# Fitting a helical minibinder to a bacterial DUF2442 domain

The target is a bacterial DUF2442 domain-containing protein. The surface covered by the binder runs from a strand and loop bearing adjacent phenylalanines to a group of acidic side chains, with the target's amino terminus at one edge. The binder is a 68-residue chain of three helices.

Target sequence: MLKVKNVIANDDYTLFVELSDGRSGIFDVKPYLEKGVFTQLQDLSYFKQVKPFFCGIVWPNEQDLSADTLVHGLKQVKAA

Starting binder: SDPKVEEALEIYEEIKEAYFRPGGGTEEAREERKELRRRAIALVKQLVKEGKTEGLPEILEDVKDVLQ

A model of the two together, with the target as the first chain:
Amino acid sequence: MLKVKNVIANDDYTLFVELSDGRSGIFDVKPYLEKGVFTQLQDLSYFKQVKPFFCGIVWPNEQDLSADTLVHGLKQVKAA
Amino acid sequence: SDPKVEEALEIYEEIKEAYFRPGGGTEEAREERKELRRRAIALVKQLVKEGKTEGLPEILEDVKDVLQ
């Protein structure tokens, strides 16, 4: 089953994401920062609190990105 | 098999489908995932209090970060 194995938030509002199937890449969150519940992510300290959760990622106030969204948005996905 | 354990496994399958279904960027999809997460967490917390966690290793791993 495909899951997010690791997620690391960067200072430029991108995420380094590692998937359980060996793929990894950079996901750009900047397009989301103007959209509703995601505006809270503009606080960098809050943005950095992201964690893997189920088959995606979540922030403490339940903003989330699904595995489907992450897979389709990862740049330079690599197979291990 | 405990009926609550079976319910948790069913919810977990629904969660996987919701996280991989195309169109997950909408507010409706996000609300669906939020509701499923809340249900799964509540049920797993109850099962942990009852000591009925055998058969749930994947769900337990997924929720332990939230239980901190």
């Amino acid at each position: 089953m495909l899951k997010v194995k690791n997620v690391i938030a960067n200072d430029d509002y991108t995420l380094f994401v590692e998937l359980s199937d060996g793929r990894s890449g950079i996901f750009d969150v900047k397009p989301y920062l103007e959209k509703g519940v995601f505006t809270q992510l503009q606080d960098l300290s809050y943005f950095k609190q992201v964690k893997p959760f189920f088959c995606g990622i979540v922030w403490p106030n339940e903003q989330d990105l699904s595995a489907d969204t992450l897979v389709h948005g990862l740049k330079q996905v690599k197979a291990a | 098999s405990d009926p609550k354990v079976e319910e948790a496994l069913e919810i977990y399958e629904e969660i996987k489908e919701a996280y991989f279904r195309p169109g997950g960027g909408t507010e409706e999809a996000r609300e669906e995932r939020k509701e499923l997460r809340r249900r799964a967490i509540a049920l797993v917390k109850q099962l942990v209090k009852e000591g009925k966690t055998e058969g749930l290793p994947e769900i337990l791993e997924d929720v332990k970060d939230v239980l901190q």

All structures and binding effects described here are computed, and none has been measured. Each mutant carries one swap in the binder and is compared with the working design, the best sequence up to that point.

## The first helix and its adjoining loop

With Y19D, predicted binding is essentially unchanged. The binder's Tyr19 lies against target Phe54, Cys55 and Ser66. Aspartate keeps only Cys55 among these and brings its charge near the target's like-charged Asp64, but it hydrogen bonds to the Cys55 backbone, and main-chain bonds form with target Ala67 and Asp68. Gains and losses may cancel, and tyrosine stays.

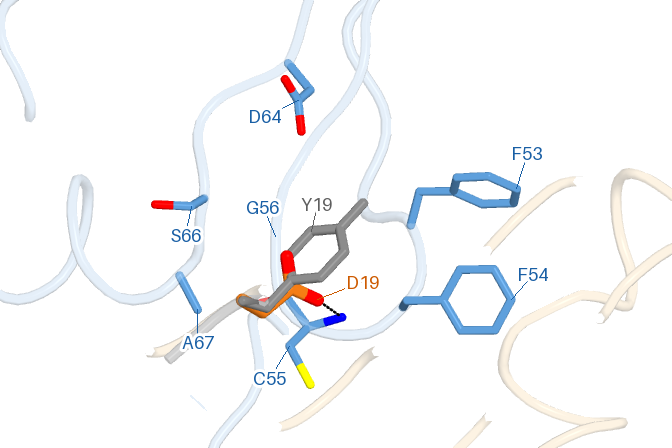
Y19D near target Phe54, Cys55, Asp64 and Ser66, with the old side chain in gray, the new one in orange and target residues in blue. The close-ups each come from a single predicted structure, whose polar contacts are dashed; the text goes by what most predictions agree on, which may be fewer bonds.

In the Y12V mutant, the modelled association is about as strong as in the working design. The binder's Tyr12 rests on target Met1, which the shorter valine only grazes. Binder Ile59 now reaches Met1, perhaps making up the difference. The swap is not kept.

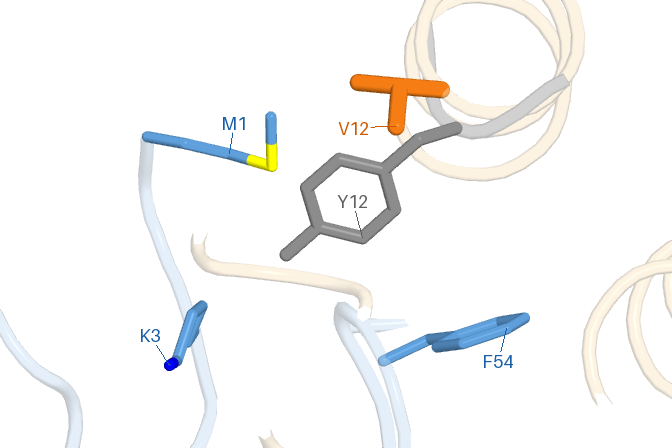
Y12V with target Met1, Lys3 and Phe54.

For this binder, P22R is predicted to be neutral. Loop residue Pro22 has no lasting contact with the target, whereas arginine forms a salt bridge with target Asp68 and leans on His72. An ion pair at the rim may gain little over contact with water, and proline is retained.

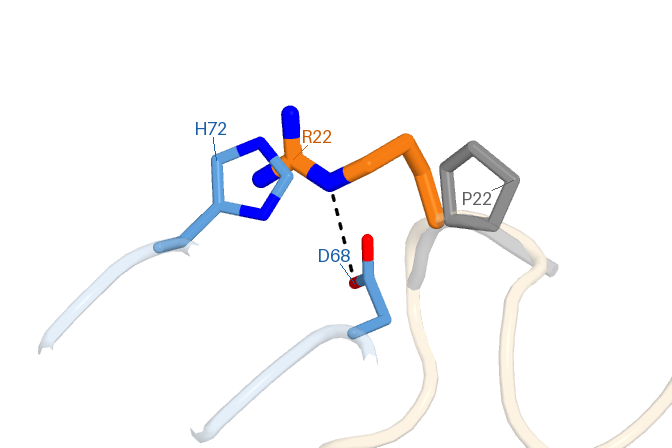
P22R with target Asp68 and His72.

Following F20L, the binder is expected to hold the target about as tightly as before. Its Phe20 touches target Leu2 and Cys55, while leucine finds no stable partner. The ring's contacts therefore seem dispensable, though the working design stays as it is.

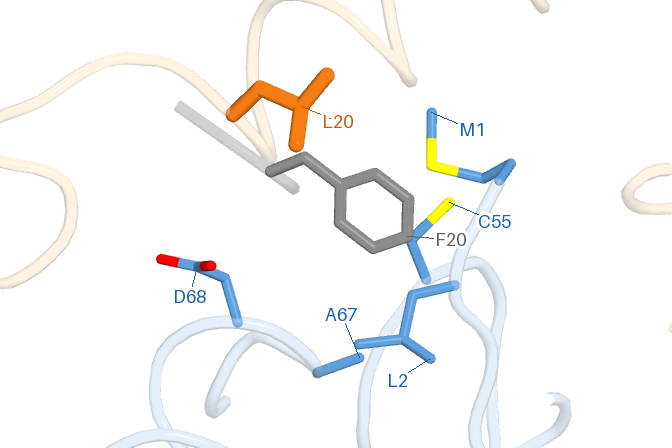
F20L with target Met1, Leu2 and Cys55.

Y19W leaves computed binding at much the same level. Like the binder's tyrosine, tryptophan meets target Cys55 and Ser66, but it gives up Phe54 as a main-chain hydrogen bond forms with Ala67. The larger ring offers no evident advantage and is set aside.

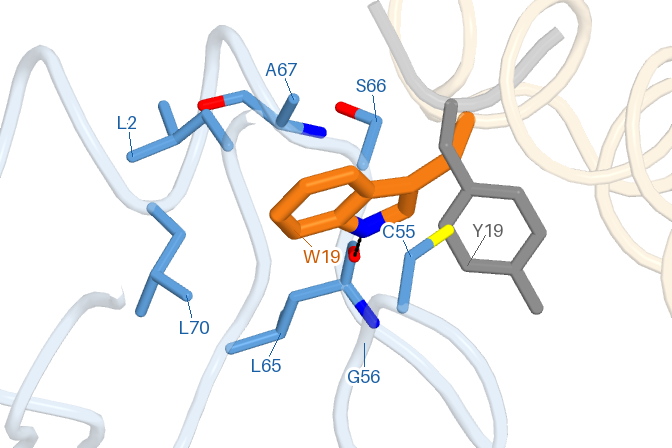
Y19W with target Cys55, Ser66 and Ala67.

## The binder's tail and the target's amino terminus

The Q68K mutant is predicted to bind about as well as the working design. Neither glutamine nor lysine at the binder's last position engages the target consistently, which probably explains why the added charge matters so little. Glutamine stays.

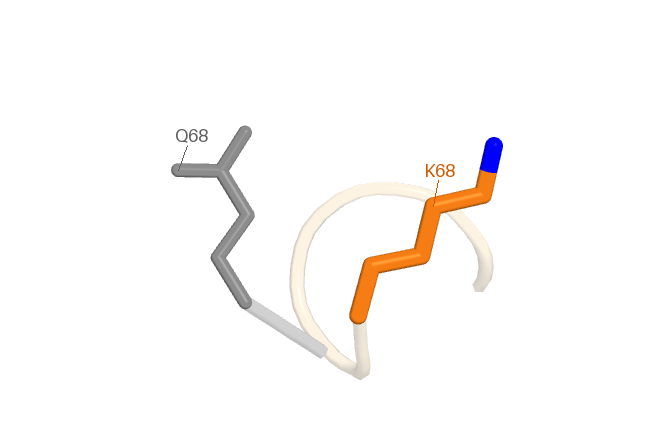
Q68K, with the old binder laid onto the new pose and no target residue close enough to draw.

E58Y neither helps nor hinders modelled binding appreciably. Glu58, in the binder's third helix, only brushes target Lys3, and tyrosine makes no persistent contact. There seems to be little interaction to lose, and the swap is dropped.

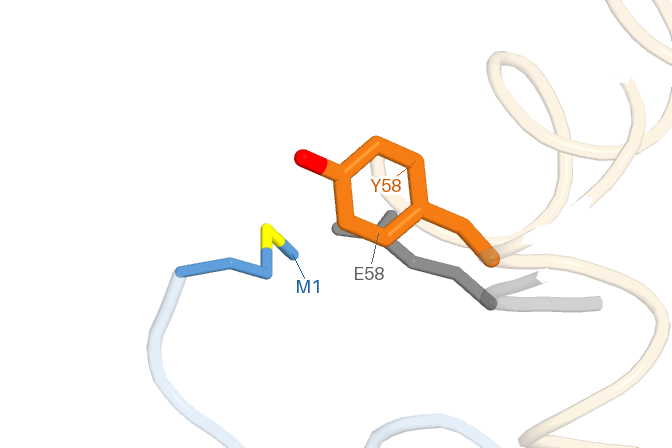
E58Y with target Met1.

After K16R, the expected grip on the target is about the same. In the binder's first helix, either long, basic side chain lies along target Met1, although binder Tyr19 slips off target Phe54 in the mutant. The two residues appear interchangeable, and lysine remains.

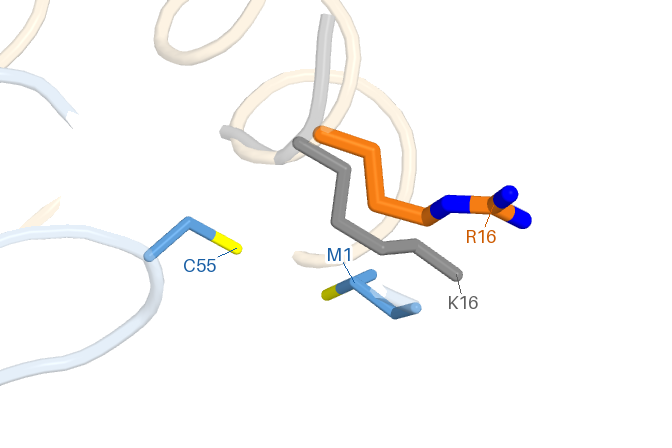
K16R with target Met1 and Cys55.

## The second helix and the acidic patch

With R37N, predicted binding holds roughly steady. The binder's Arg37 stretches across target Phe53, Phe54 and Val58 to a salt bridge with Asp64. Asparagine keeps only the phenylalanines, and binder Arg30 also loses its bridge to Asp64. Compensation may come from binder Tyr19, which now hydrogen bonds to Asp64, and Lys34, which pairs with target Glu62. Arginine is retained.

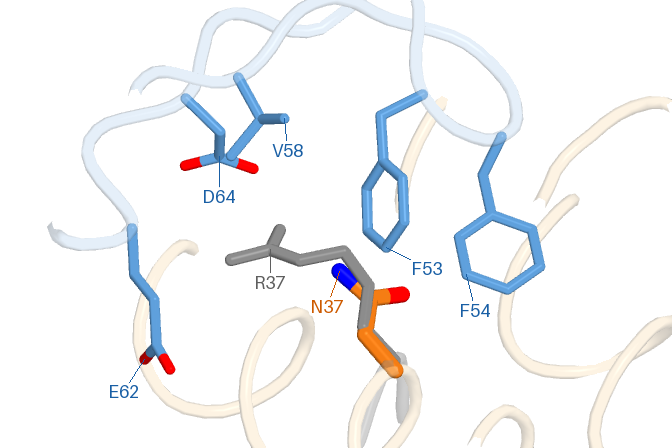
R37N with target Phe53, Phe54, Val58, Glu62 and Asp64.

In the K34P mutant, the computed association is weaker than in the working design. The binder's Lys34 lies against target Glu62, but with proline the complex cannot be placed reliably, so its contacts are unknown. Proline lacks the amide hydrogen needed within a helix and plausibly distorts this one. The swap is rejected.

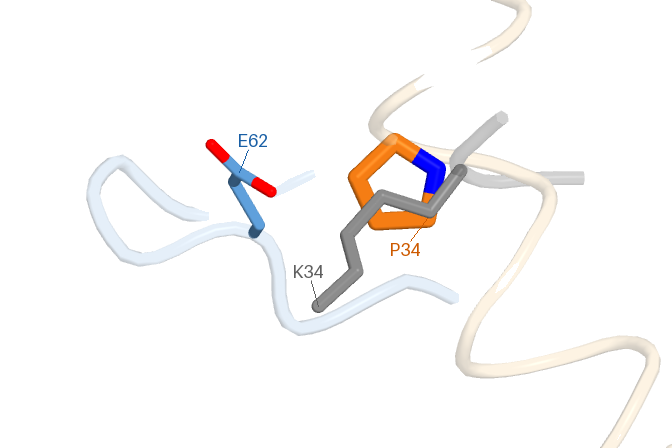
K34P with target Glu62.

## Around the target's phenylalanine loop

For this binder, F20K is predicted to help binding. The first-helix phenylalanine's contacts with target Leu2 and Cys55 disappear, and lysine makes no regular ones of its own. Binder Tyr12 also leaves target Met1, Arg30 loses its bridge to Asp64, and Arg33 leaves Ser66. These contacts do not explain the gain. Since leucine brought no benefit, lysine's charge may be what suits the nearby acidic surface. This mutant becomes the working design.

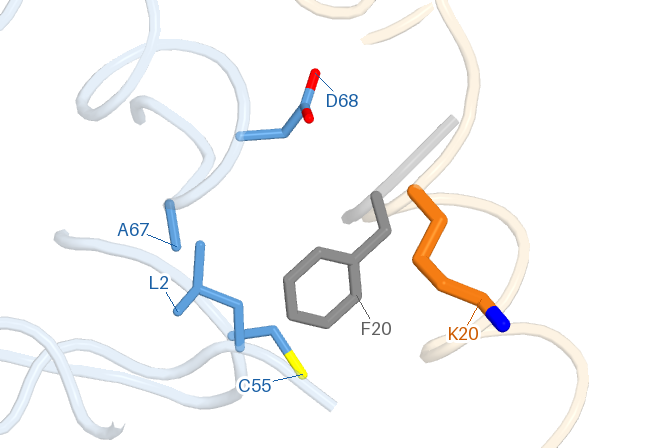
F20K with target Leu2, Cys55, Ala67 and Asp68.

Following Y12F, the binder is expected to hold the target less tightly. Binder Tyr12 now sits against target Phe54, and phenylalanine does the same, so the contacts leave the loss unexplained. Only a hydroxyl is removed, yet valine, which also lacks it, was tolerated before F20K. Tyrosine's value may depend on the surrounding sequence, and it stays.

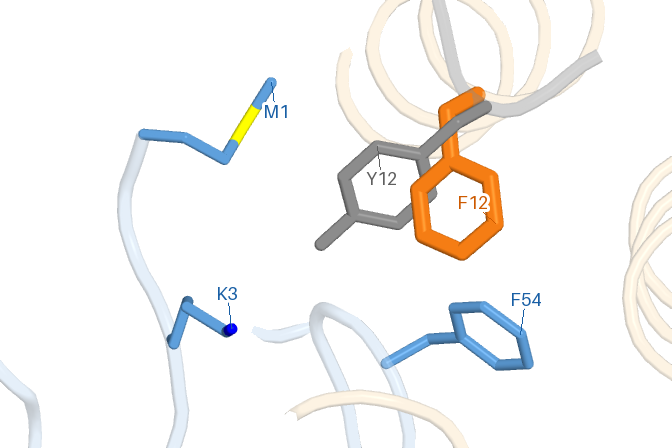
Y12F with target Met1, Lys3 and Phe54.

I41M improves predicted binding by a large margin. Ile41, in the binder's second helix, touches only target Phe53, whereas methionine reaches both Phe53 and Phe54. Its longer, unbranched side chain probably fits the rings better, and sulfur interacts well with aromatic groups. Binder Arg30 also regains its bridge to target Asp64, Arg37 hydrogen bonds to the backbone of target Glu62, and binder Asp62 settles against target Lys3. The swap joins F20K in the working design.

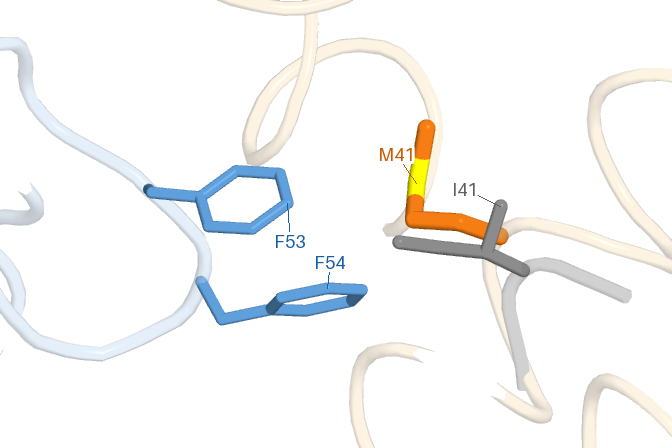
I41M with target Phe53 and Phe54.

In the D62E mutant, the modelled association is far weaker than in the working design. Asp62, in the binder's third helix, forms a salt bridge with target Lys3, touches Phe54 and shares a main-chain hydrogen bond with it. Glutamate keeps the bridge and bonds to the backbone of Phe54 and Cys55, but the link between main chains is gone. Binder Met41 loses Phe54, while Arg37 and Asp65 lose their hydrogen bonds to the backbone at target Glu62 and to target Lys51, respectively. The extra methylene apparently unsettles a close fit, so aspartate stays.

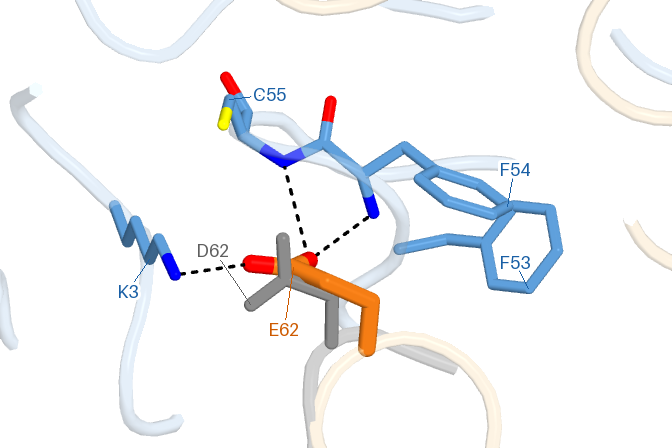
D62E with target Lys3, Phe53, Phe54 and Cys55.

K20N is predicted to hinder binding severely. Unlike the binder's free-standing Lys20, asparagine touches target Met1 and Leu2 and hydrogen bonds to the Leu2 backbone. Meanwhile binder Tyr19 trades target Phe54 for Gly56 and Asp68, and binder Arg38 no longer rests on target Glu62. The loss of positive charge or a shifted first helix could be responsible; either way, added contacts need not mean a better design. Lysine is kept.

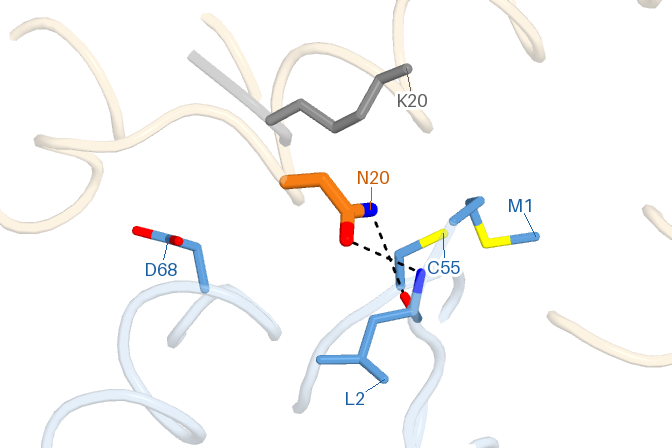
K20N with target Met1, Leu2, Cys55 and Asp68.

## Between the aromatic and acidic patches

After R37E, the binder is expected to bind about as tightly as the working design. Glutamate still touches target Phe53 and Phe54, but it loses the backbone bond to Glu62 and faces Asp64 with a like charge. Binder Arg30 takes over the Glu62 bond and Lys34 bridges to Asp64. As with asparagine, neighbours seem to cover for the missing arginine. The swap is not adopted.

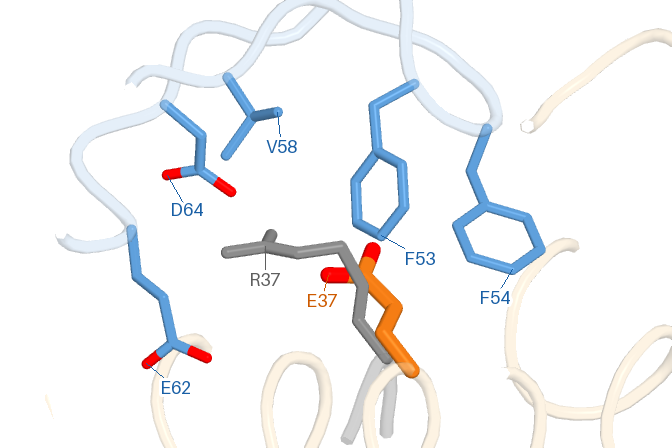
R37E with target Phe53, Phe54, Glu62 and Asp64.

## What the target asks of a binder

The best design carries F20K and I41M. It is predicted to bind far better than the starting binder, and its interface is modelled with confidence.

Final binder: SDPKVEEALEIYEEIKEAYKRPGGGTEEAREERKELRRRAMALVKQLVKEGKTEGLPEILEDVKDVLQ

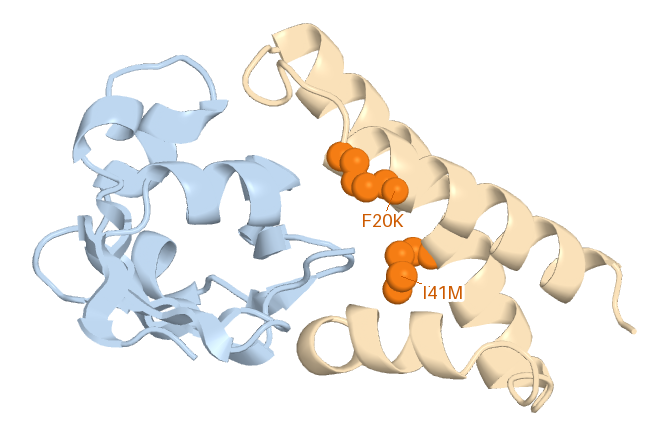
The final complex, with the target in pale blue, the binder in pale orange and the side chains that differ from the start as orange spheres.

The predictions favor a close, nonpolar fit around target Phe53 and Phe54. Methionine at binder position 41 spans both rings, supported by Ile15, Tyr19, Val63 and Val66. Alongside, they favor the short Asp62, which pairs with target Lys3, and Tyr12, whose hydrogen bond to Lys3 appears in the final model.

The target's Glu62 and Asp64 are met by binder Arg30, Arg33, Lys34, Arg37 and Arg38. This basic group appears to share the work, since position 37 tolerates even a reversed charge. Position 19 also accepts very different side chains, while position 20 does best with lysine despite lacking a fixed partner.

The swaps to avoid, on these predictions, are glutamate at binder position 62, asparagine at 20, proline at 34 and, with Lys20 in place, phenylalanine at 12.